Interviewer: The target is a HAD domain-containing protein from an unclassified Dyella, with the sequence: MTPKWPGLRGHPVLFCDVDGVLHHNQSGTFCWLPEFHSILDACPWLDVVLSTNWRTGSRAFLLQQLDMSRAETSHLAERVRDVTGPELSGRYKRHDEIVAFARSRGVHRFVALDDAPFPPTCEWVFRTNPDEGIGGDRCREALEFIQRLLAPA

The starting design is a 92-residue minibinder: MSEAQRKAEEAVRKSLEKNPPEYLEEVLKILRELGKDLEKDGKTLEALDAALSKAMAGHQKLAREAKKLTDENLKVIQDGIFAMYAEYKKRL

Predicted complex (target, then binder):
């Protein structure tokens, strides 16, 4: 029996996609995990909900893919609290999945990292280019975005 | 062959119809090996996760090497893999 997701605990939430954010497009390489880990280390007050098609995988599978099962990184595993769902449809389905989750679970302070379409008026998404994700300067920009919107006063 | 596997193979054949046939053969090999692993070892979540990891590693290799595959092609493959896994996960 794989442990259930621990659930929310009142911290600000990063809704994090995988494809086009943590690696190129649909590549599955996870080449930008060091960047992701650095963002979490820089924001110890931040929890993660995975907003990704990968959410079908078990918690253990997803933590392994995020390189959070090793002793050196296992402190980050407790930061990943849940996944969104169920899958919706429509032009802005990823946005709608996040809003539904936030509403149903009482999440009031959150941002998203995602390459999917969001309404142009959405101010809480850092929309990535799927070929760049959070690589290079995008990591610094994503961190600044997260801190600006969510960092404790 | 499970219903999710039949649907996944159908979707992949349609999605890759304009691609070189060797790419389709590689994808079908991934899906068929996954199907065998899920059927043989589908009694524990650990075993299902191991089968999923193997299939996703194959998908990752294909995404790296098969330059004509579009992002939509890769999504169809990934969706098929997860759908097959989910079908067995429900039985636990």
């Amino acid at each position: 029996m794989t442990p259930k997701w621990p659930g929310l605990r009142g911290h600000p939430v990063l809704f994090c996609d995988v494809d086009g954010v943590l690696h190129h497009n649909q590549s599955g390489t996870f080449c930008w995990l060091p960047e992701f880990h650095s963002i979490l280390d820089a924001c110890p007050w931040l929890d993660v909900v995975l907003s990704t098609n990968w959410r079908t995988g078990s918690r253990a599978f997803l933590l392994q893919q995020l390189d959070m099962s090793r002793a050196e990184t296992s402190h980050l595993a407790e930061r990943v609290r849940d996944v969104t769902g169920p899958e919706l449809s429509g032009r802005y389905k990823r946005h709608d999945e996040i809003v539904a989750f936030a509403r149903s679970r009482g999440v009031h302070r959150f941002v998203a990292l995602d390459d999917a379409p969001f309404p142009p008026t959405c101010e809480w998404v850092f929309r990535t280019n799927p070929d760049e994700g959070i690589g290079g300067d995008r990591c610094r920009e994503a961190l600044e975005f997260i801190q600006r919107l969510l960092a404790p006063a | 062959m499970s219903e999710a596997q039949r649907k996944a193979e159908e979707a992949v054949r349609k999605s890759l119809e304009k691609n070189p046939p060797e790419y389709l053969e590689e994808v079908l090999k991934i899906l068929r090996e996954l199907g065998k692993d899920l059927e043989k070892d589908g009694k524990t979540l650990e075993a299902l996760d191991a089968a999923l990891s193997k299939a996703m590693a194959g998908h990752q290799k294909l995404a790296r090497e098969a330059k004509k595959l579009t992002d939509e092609n890769l999504k169809v493959i990934q969706d098929g893999i997860f759908a097959m896994y989910a079908e067995y996960k429900k039985r636990l």

Where do they meet?

Designer: Binder helices 3 and 4 cover two target patches: a polar loop from Asn25 to Thr29, and a stretch from Asn53 to Phe61 that includes the aromatic Trp54. All structures and binding effects here are computed, not measured. Each variant makes replacements in the best binder so far, the template.

Interviewer: What does Phe82 to Leu do in helix 4?

Designer: It is expected to hurt. The phenyl ring rests against target Trp54 and Thr56, whereas leucine only grazes them and Asn53. The smaller side chain probably fills this space less well.

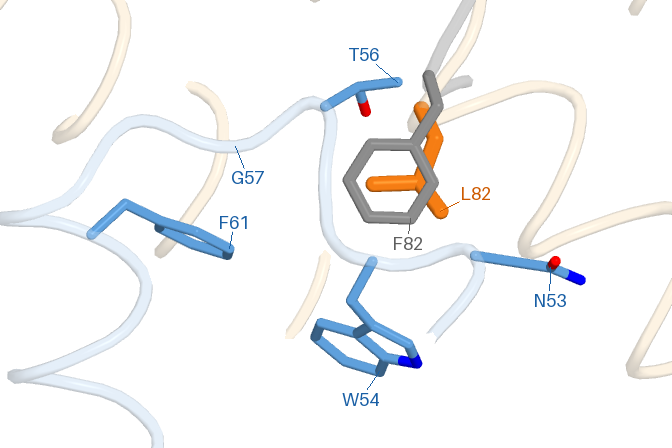
Phe82 to Leu near target Trp54 and Thr56, with the old side chain gray, the new one orange and target residues blue. Each close-up shows one of several predicted models, with close polar atoms joined by dashes; the discussion ignores those that don't recur across predictions.

Interviewer: And Leu45 to Ala, Leu52 to Phe, His59 to Lys and Asp71 to Ser together?

Designer: Predicted affinity falls sharply. In the template, Leu45 meets target Thr2 and Ser58, Leu52 meets Phe61, His59 hydrogen-bonds to the Gln26 backbone, and Asp71 lies against Asn25. The variant cannot be placed reliably, and no single replacement can be blamed.

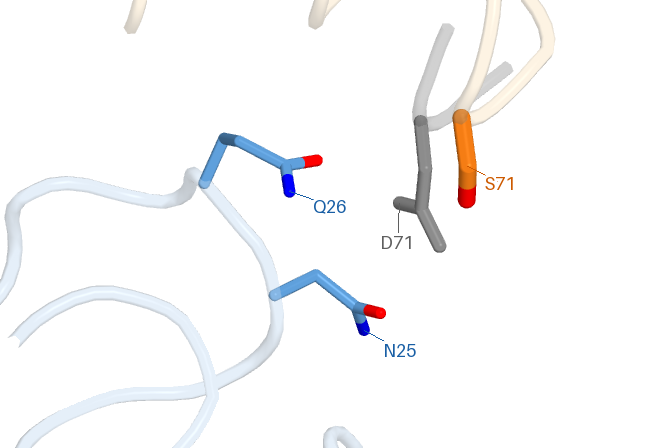
Asp71 to Ser beside target Asn25 and Gln26.

Interviewer: What about Asp71 to Ser alone?

Designer: The modelled interface improves greatly, and this becomes the template. On helix 4, serine hydrogen-bonds to target Asn25, where aspartate only made contact. Binder His59 loses its bond to Gln26, and Gln60 its contact with Thr29. The new bond may help, as may removing a negative charge beside this loop.

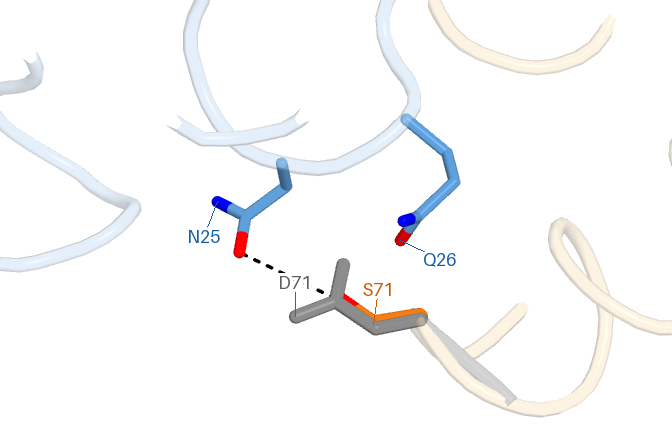
Asp71 to Ser with target loop residues Asn25 and Gln26.

Interviewer: How does Leu52 to Phe fare by itself?

Designer: It is predicted to destabilize the complex severely. Leucine on helix 3 sits against target Phe61, and with phenylalanine no dependable arrangement emerges. Aromatic rings can pair well, but this spot seems to prefer leucine's shape.

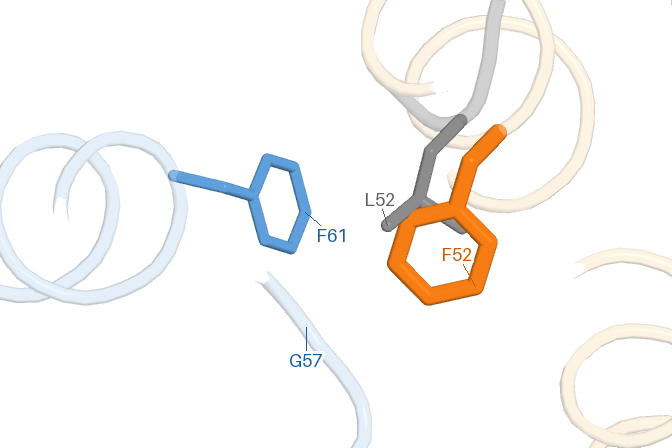
Leu52 to Phe near target Gly57 and Phe61.

Interviewer: Take Leu45 to Lys, Leu52 to Met, Gln78 to Glu and Tyr85 to Gln.

Designer: The modelled interaction gets much weaker, and the binder sits differently. Binder residue 78 trades a hydrogen bond with target Asp19 for a salt bridge with Arg103, plausibly because two carboxylates repel. The other three lose steady contact, including the hold Tyr85 has on target Thr56, Gly57 and the Ser58 backbone.

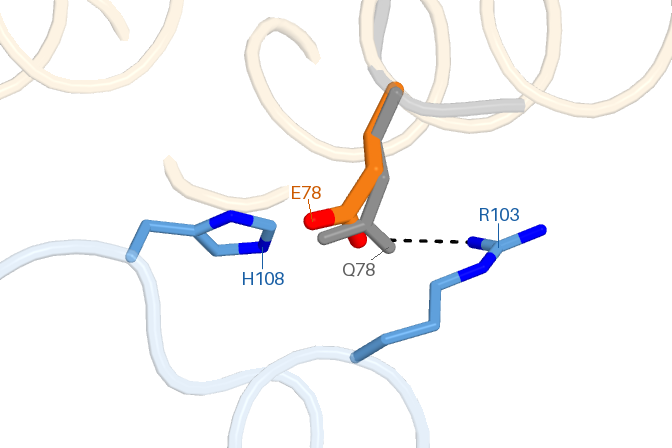
Gln78 to Glu near target Arg103 and His108, with the two binders overlaid.

Interviewer: What follows from Asp49 to Gly, Ser53 to Met, Asp79 to Ser and Ala86 to Gln?

Designer: A large fall in predicted affinity, with the binder's placement uncertain. Binder Asp49 hydrogen-bonds to target Ser58 and leans on Phe61, while the other three only brush the target. Glycine removes that side chain and tends to loosen helices, making it a suspect, though an unproven one.

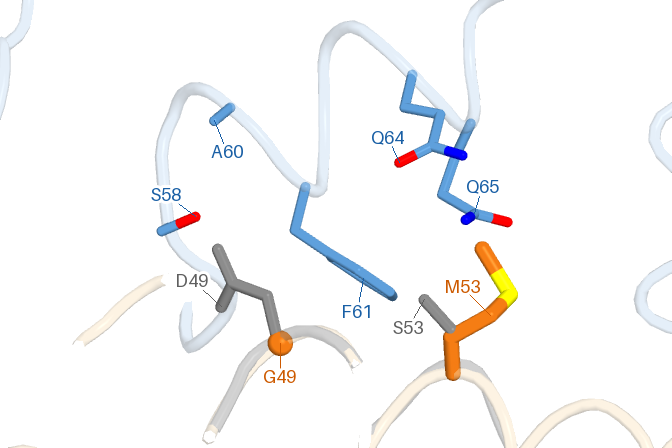
Ser53 to Met and Asp49 to Gly, overlaid on the template near target Ser58, Phe61 and Gln65.

Interviewer: And Asp49 to Leu, Ser71 to Gln, Leu74 to Ser and Lys89 to Tyr?

Designer: These are expected to hurt badly. Three replace hydrogen-bonding residues: Asp49 bonds to target Ser58, Ser71 to Asn25, and Lys89 to the Thr56 backbone. Leu74 just skims Gln26. Disturbing those bonds could explain the loss, but there is no trustworthy structure to show the new contacts.

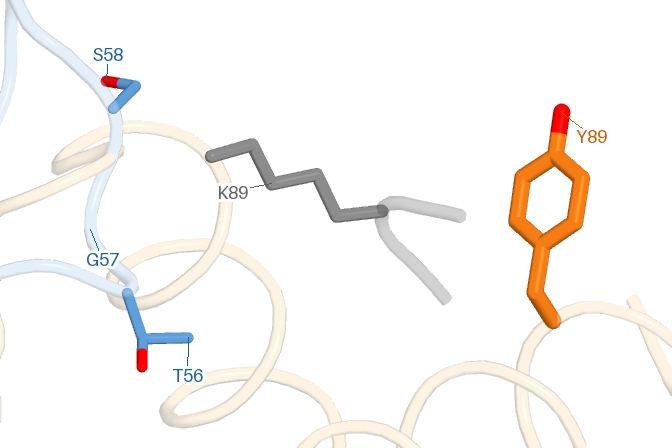
Lys89 to Tyr, overlaid on the template near target Thr56, Gly57 and Ser58.

Interviewer: What happens with Leu45 to Arg, in helix 3?

Designer: The modelled interface deteriorates markedly. Arginine keeps leucine's contact with target Ser58 but loses Thr2, while binder Gln60 regains Thr29. A charged group may suit this spot poorly, although such small contact changes hardly explain so large a drop.

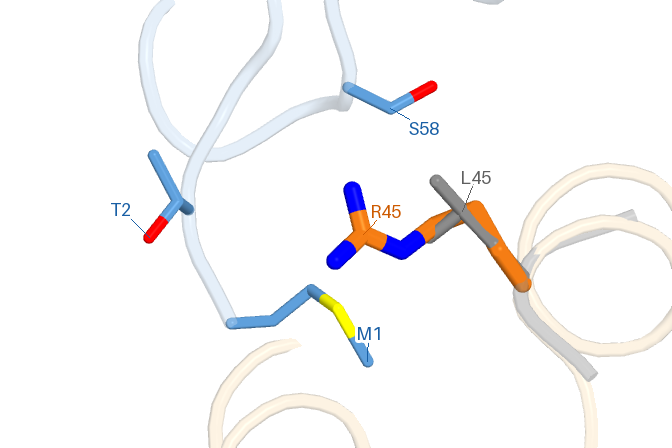
Leu45 to Arg beside target Met1, Thr2 and Ser58.

Interviewer: Consider Lys36 to Glu, Leu52 to Phe, Ser53 to Val and Gln78 to Arg.

Designer: Predicted affinity falls steeply, despite attractive new contacts. Arg78 forms a salt bridge with target Asp19 and lies against Trp54, and Val53 meets Phe61 and Gln64. Binder residue 36 stays off the interface. However, Leu45 loses target Ser58, Asp49 loses Phe61, and Ser71 its bond to Asn25. Phe52 still touches Phe61, but it is costly alone and may mask any benefit.

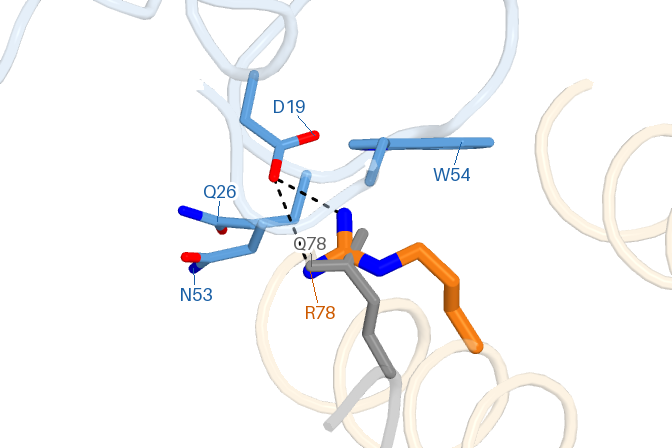
Gln78 to Arg among target Asp19, Gln26, Asn53 and Trp54.

Interviewer: What of Ser71 to Thr?

Designer: Predicted affinity is essentially unchanged, so the template keeps serine. Threonine makes only glancing contact with target Asn25 and Gln26, while binder Gln60 picks up Thr29. Serine's hydrogen bond therefore looks dispensable, and its earlier gain may owe more to removing aspartate.

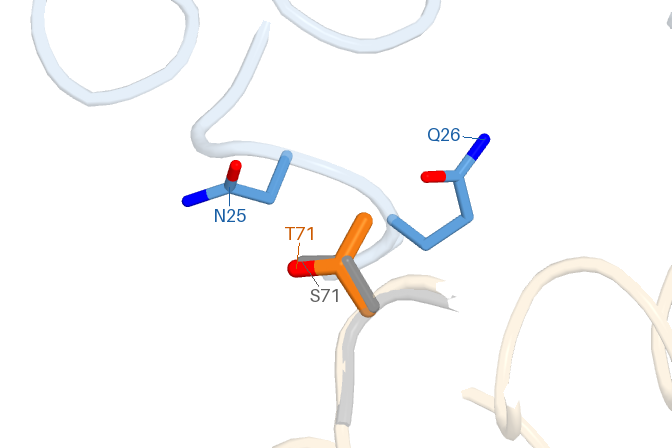
Ser71 to Thr beside target Asn25 and Gln26.

Interviewer: And Asp49 to Glu?

Designer: The modelled interaction gets far weaker, with no reliable placement. The charge is the same, but glutamate is one methylene longer. Aspartate's reach from helix 3 probably matters for bonding to target Ser58 while resting against Phe61.

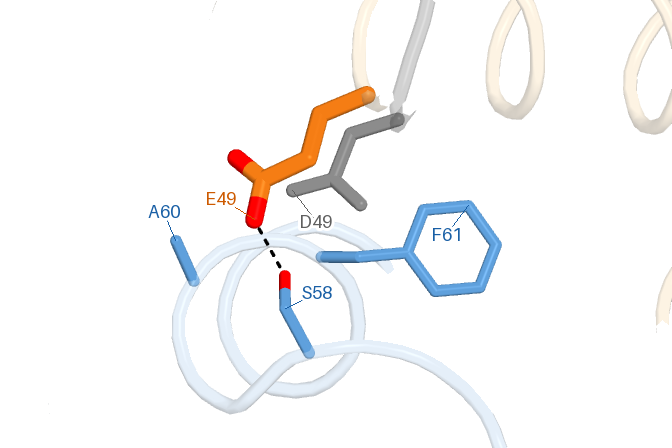
Asp49 to Glu near target Ser58, Ala60 and Phe61.

Interviewer: How about Leu31 to Phe, Gln60 to Arg, Ser71 to Asp and Gln78 to Lys?

Designer: They are predicted to stabilize the complex, and all four enter the template. Where Gln78 only hydrogen-bonds to target Asp19, Lys78 makes a salt bridge with it, bonds to Gln26 and Asn53, and lies along Trp54. Lysine's charged tip and hydrocarbon stem suit that mixed site.

Arg60 adds target Thr29 to the Gly28 contact, and binder Phe82 now reaches Phe61. The restored Asp71 touches Asn25 and Gln26 without serine's bond, its charge perhaps offset by the added positive residues. Phe31, in helix 2, has no steady target contact. Lys78 looks influential, but no variant isolates it.

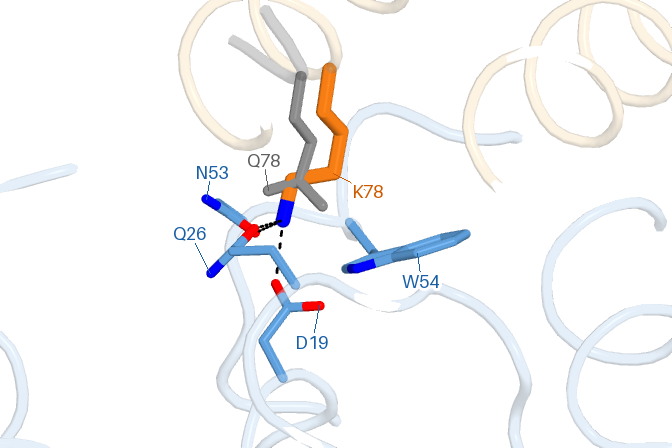
Gln78 to Lys among target Asp19, Gln26, Asn53 and Trp54.

Interviewer: What do Leu45 to Glu, Leu52 to Val, Arg60 to Asn and Ala63 to Gly do?

Designer: They are expected to hurt greatly, and the binding arrangement becomes uncertain. All lie on helix 3. In this template Leu45 meets target Pro3 and Ser58, Leu52 meets Phe61, and Arg60 and Ala63 cover Ser27 to Thr29. Shortening three side chains and charging the fourth probably erodes packing along the helix.

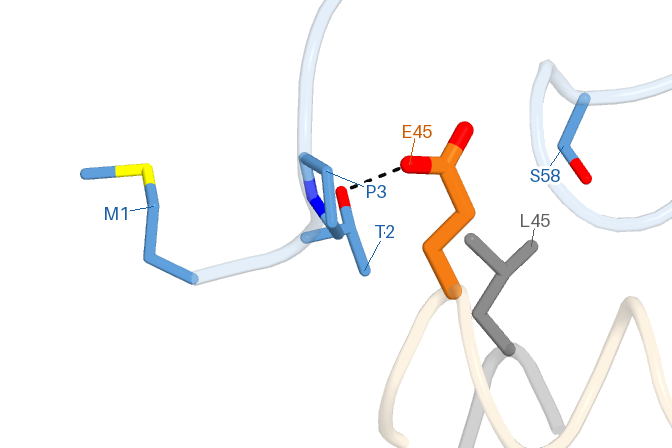
Leu45 to Glu near target Thr2, Pro3 and Ser58.

Interviewer: And Leu45 to Ile, Leu52 to Gln, Phe82 to Tyr and Ala86 to Thr?

Designer: The modelled interface deteriorates severely. The binder shifts, none of the new residues holds a steady contact, and binder Met56 leaves target Trp54. Leu52 and Phe82 both face target Phe61 in the template, so adding polar groups there may disrupt a hydrophobic cluster.

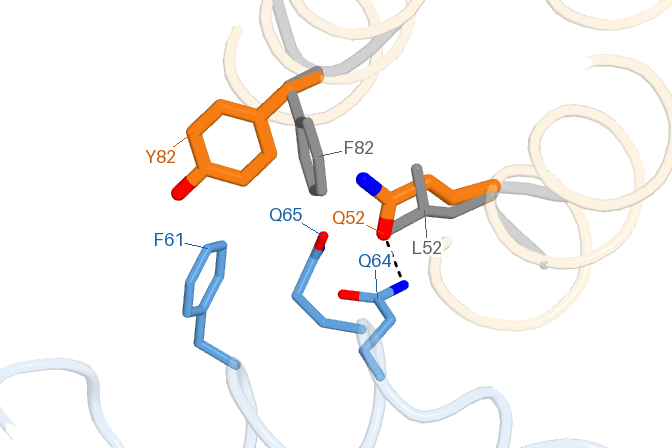
Phe82 to Tyr and Leu52 to Gln near target Phe61, Gln64 and Gln65, with the two binders overlaid.

Interviewer: Take Leu45 to Met, Leu52 to Val, Ala63 to Asp and Phe82 to Tyr.

Designer: Predicted affinity falls a long way, and the binder finds no convincing position. The same two partners of target Phe61 change, and a carboxylate replaces the small alanine against target Ser27. Either could matter, but the effects cannot be separated.

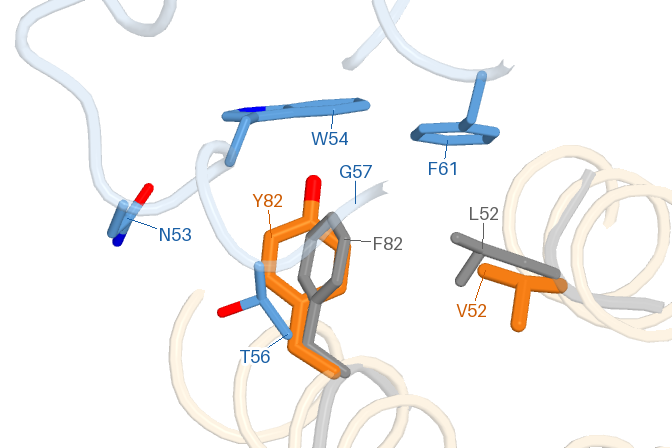
Phe82 to Tyr and Leu52 to Val, overlaid on the template near target Trp54, Thr56 and Phe61.

Interviewer: What about Leu45 to Phe?

Designer: The modelled interaction gets weaker. The ring lies against target Met1, Thr2 and Pro3 but gives up Ser58. Binder Arg60 gains a bond to target Gln65, while Lys78 loses its bond to Asn53. Being hydrophobic is apparently not enough at position 45.

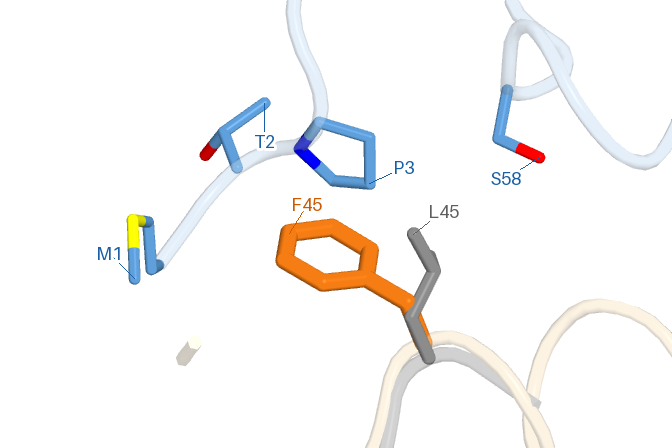
Leu45 to Phe beside target Met1, Thr2, Pro3 and Ser58.

Interviewer: How does Leu52 to Phe behave on this template?

Designer: It is again predicted to destabilize the complex greatly. The ring contacts target Phe61, but binder Phe82 no longer does. Leu74 also loses target Gln26, and Lys78 its bond to Asn53. Extra bulk on helix 3 seems to keep helix 4 from seating properly.

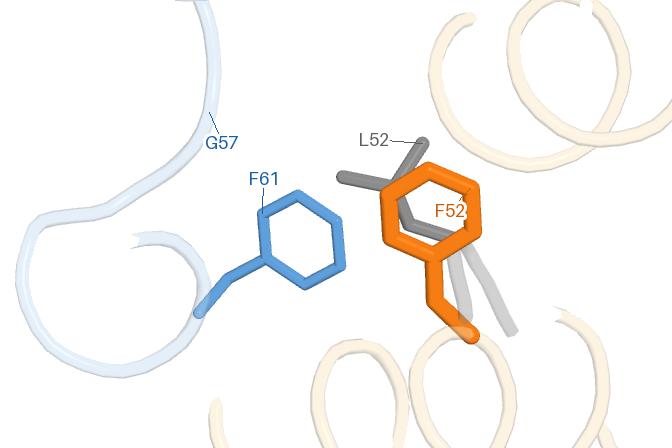
Leu52 to Phe beside target Gly57 and Phe61.

Interviewer: And Leu45 to Ala, Arg60 to Ile, Leu74 to Phe and Asp79 to Glu?

Designer: Predicted affinity falls heavily. Ile60 preserves the contacts with target Gly28 and Thr29, but Ala45 loses Pro3 and Ser58, Phe74 only skims Gln26, and Glu79 loses a faint touch on Asn53. Thinner packing at both ends of the interface is a plausible cause.

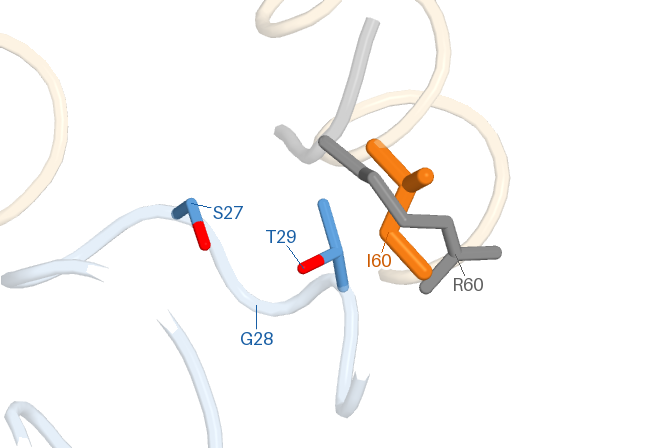
Arg60 to Ile near target Ser27, Gly28 and Thr29.

Interviewer: Which design comes out best overall?

Designer: The one that differs from the start by Leu31 to Phe, Gln60 to Arg and Gln78 to Lys, with Asp71 restored. Its predicted affinity is far higher than the starting design's, and its interface is modelled with confidence. Its sequence is: MSEAQRKAEEAVRKSLEKNPPEYLEEVLKIFRELGKDLEKDGKTLEALDAALSKAMAGHRKLAREAKKLTDENLKVIKDGIFAMYAEYKKRL

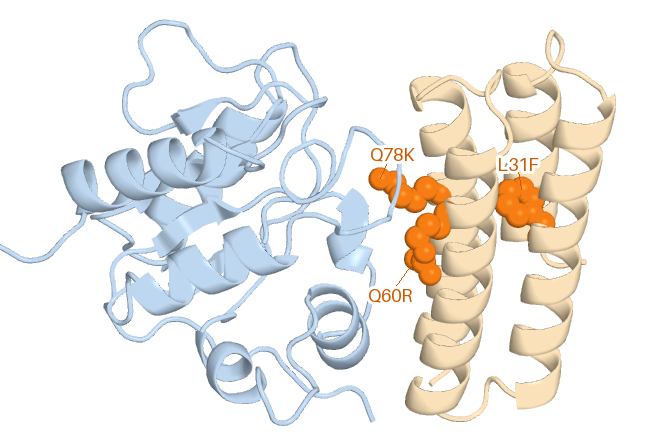
The whole final complex, with the target pale blue, the binder pale orange and side chains that differ from the start as orange spheres.

Interviewer: What does this target want from a binder?

Designer: The predictions favor closely fitted hydrophobic side chains over target Trp54 and Phe61, supplied by Leu52, Met56 and Phe82. Around target Thr56 to Ser58, they favor Leu45 and the short Asp49, with Tyr85 and Lys89 bonding to the backbone, though neither of those two is varied alone.

On the polar side, the favored design points Lys78 at target Asp19 and lines the Asn25 to Thr29 loop with Arg60, Ala63, Leu74 and Lys75. At binder position 71, serine or threonine is preferred alongside Gln78, while aspartate is accommodated in the combination containing Lys78.

The predictions argue against phenylalanine at 52, arginine or phenylalanine at 45, a longer acid at 49 and leucine at 82. Less directly, they discourage an acid at 78 and polar groups at 52 and 82.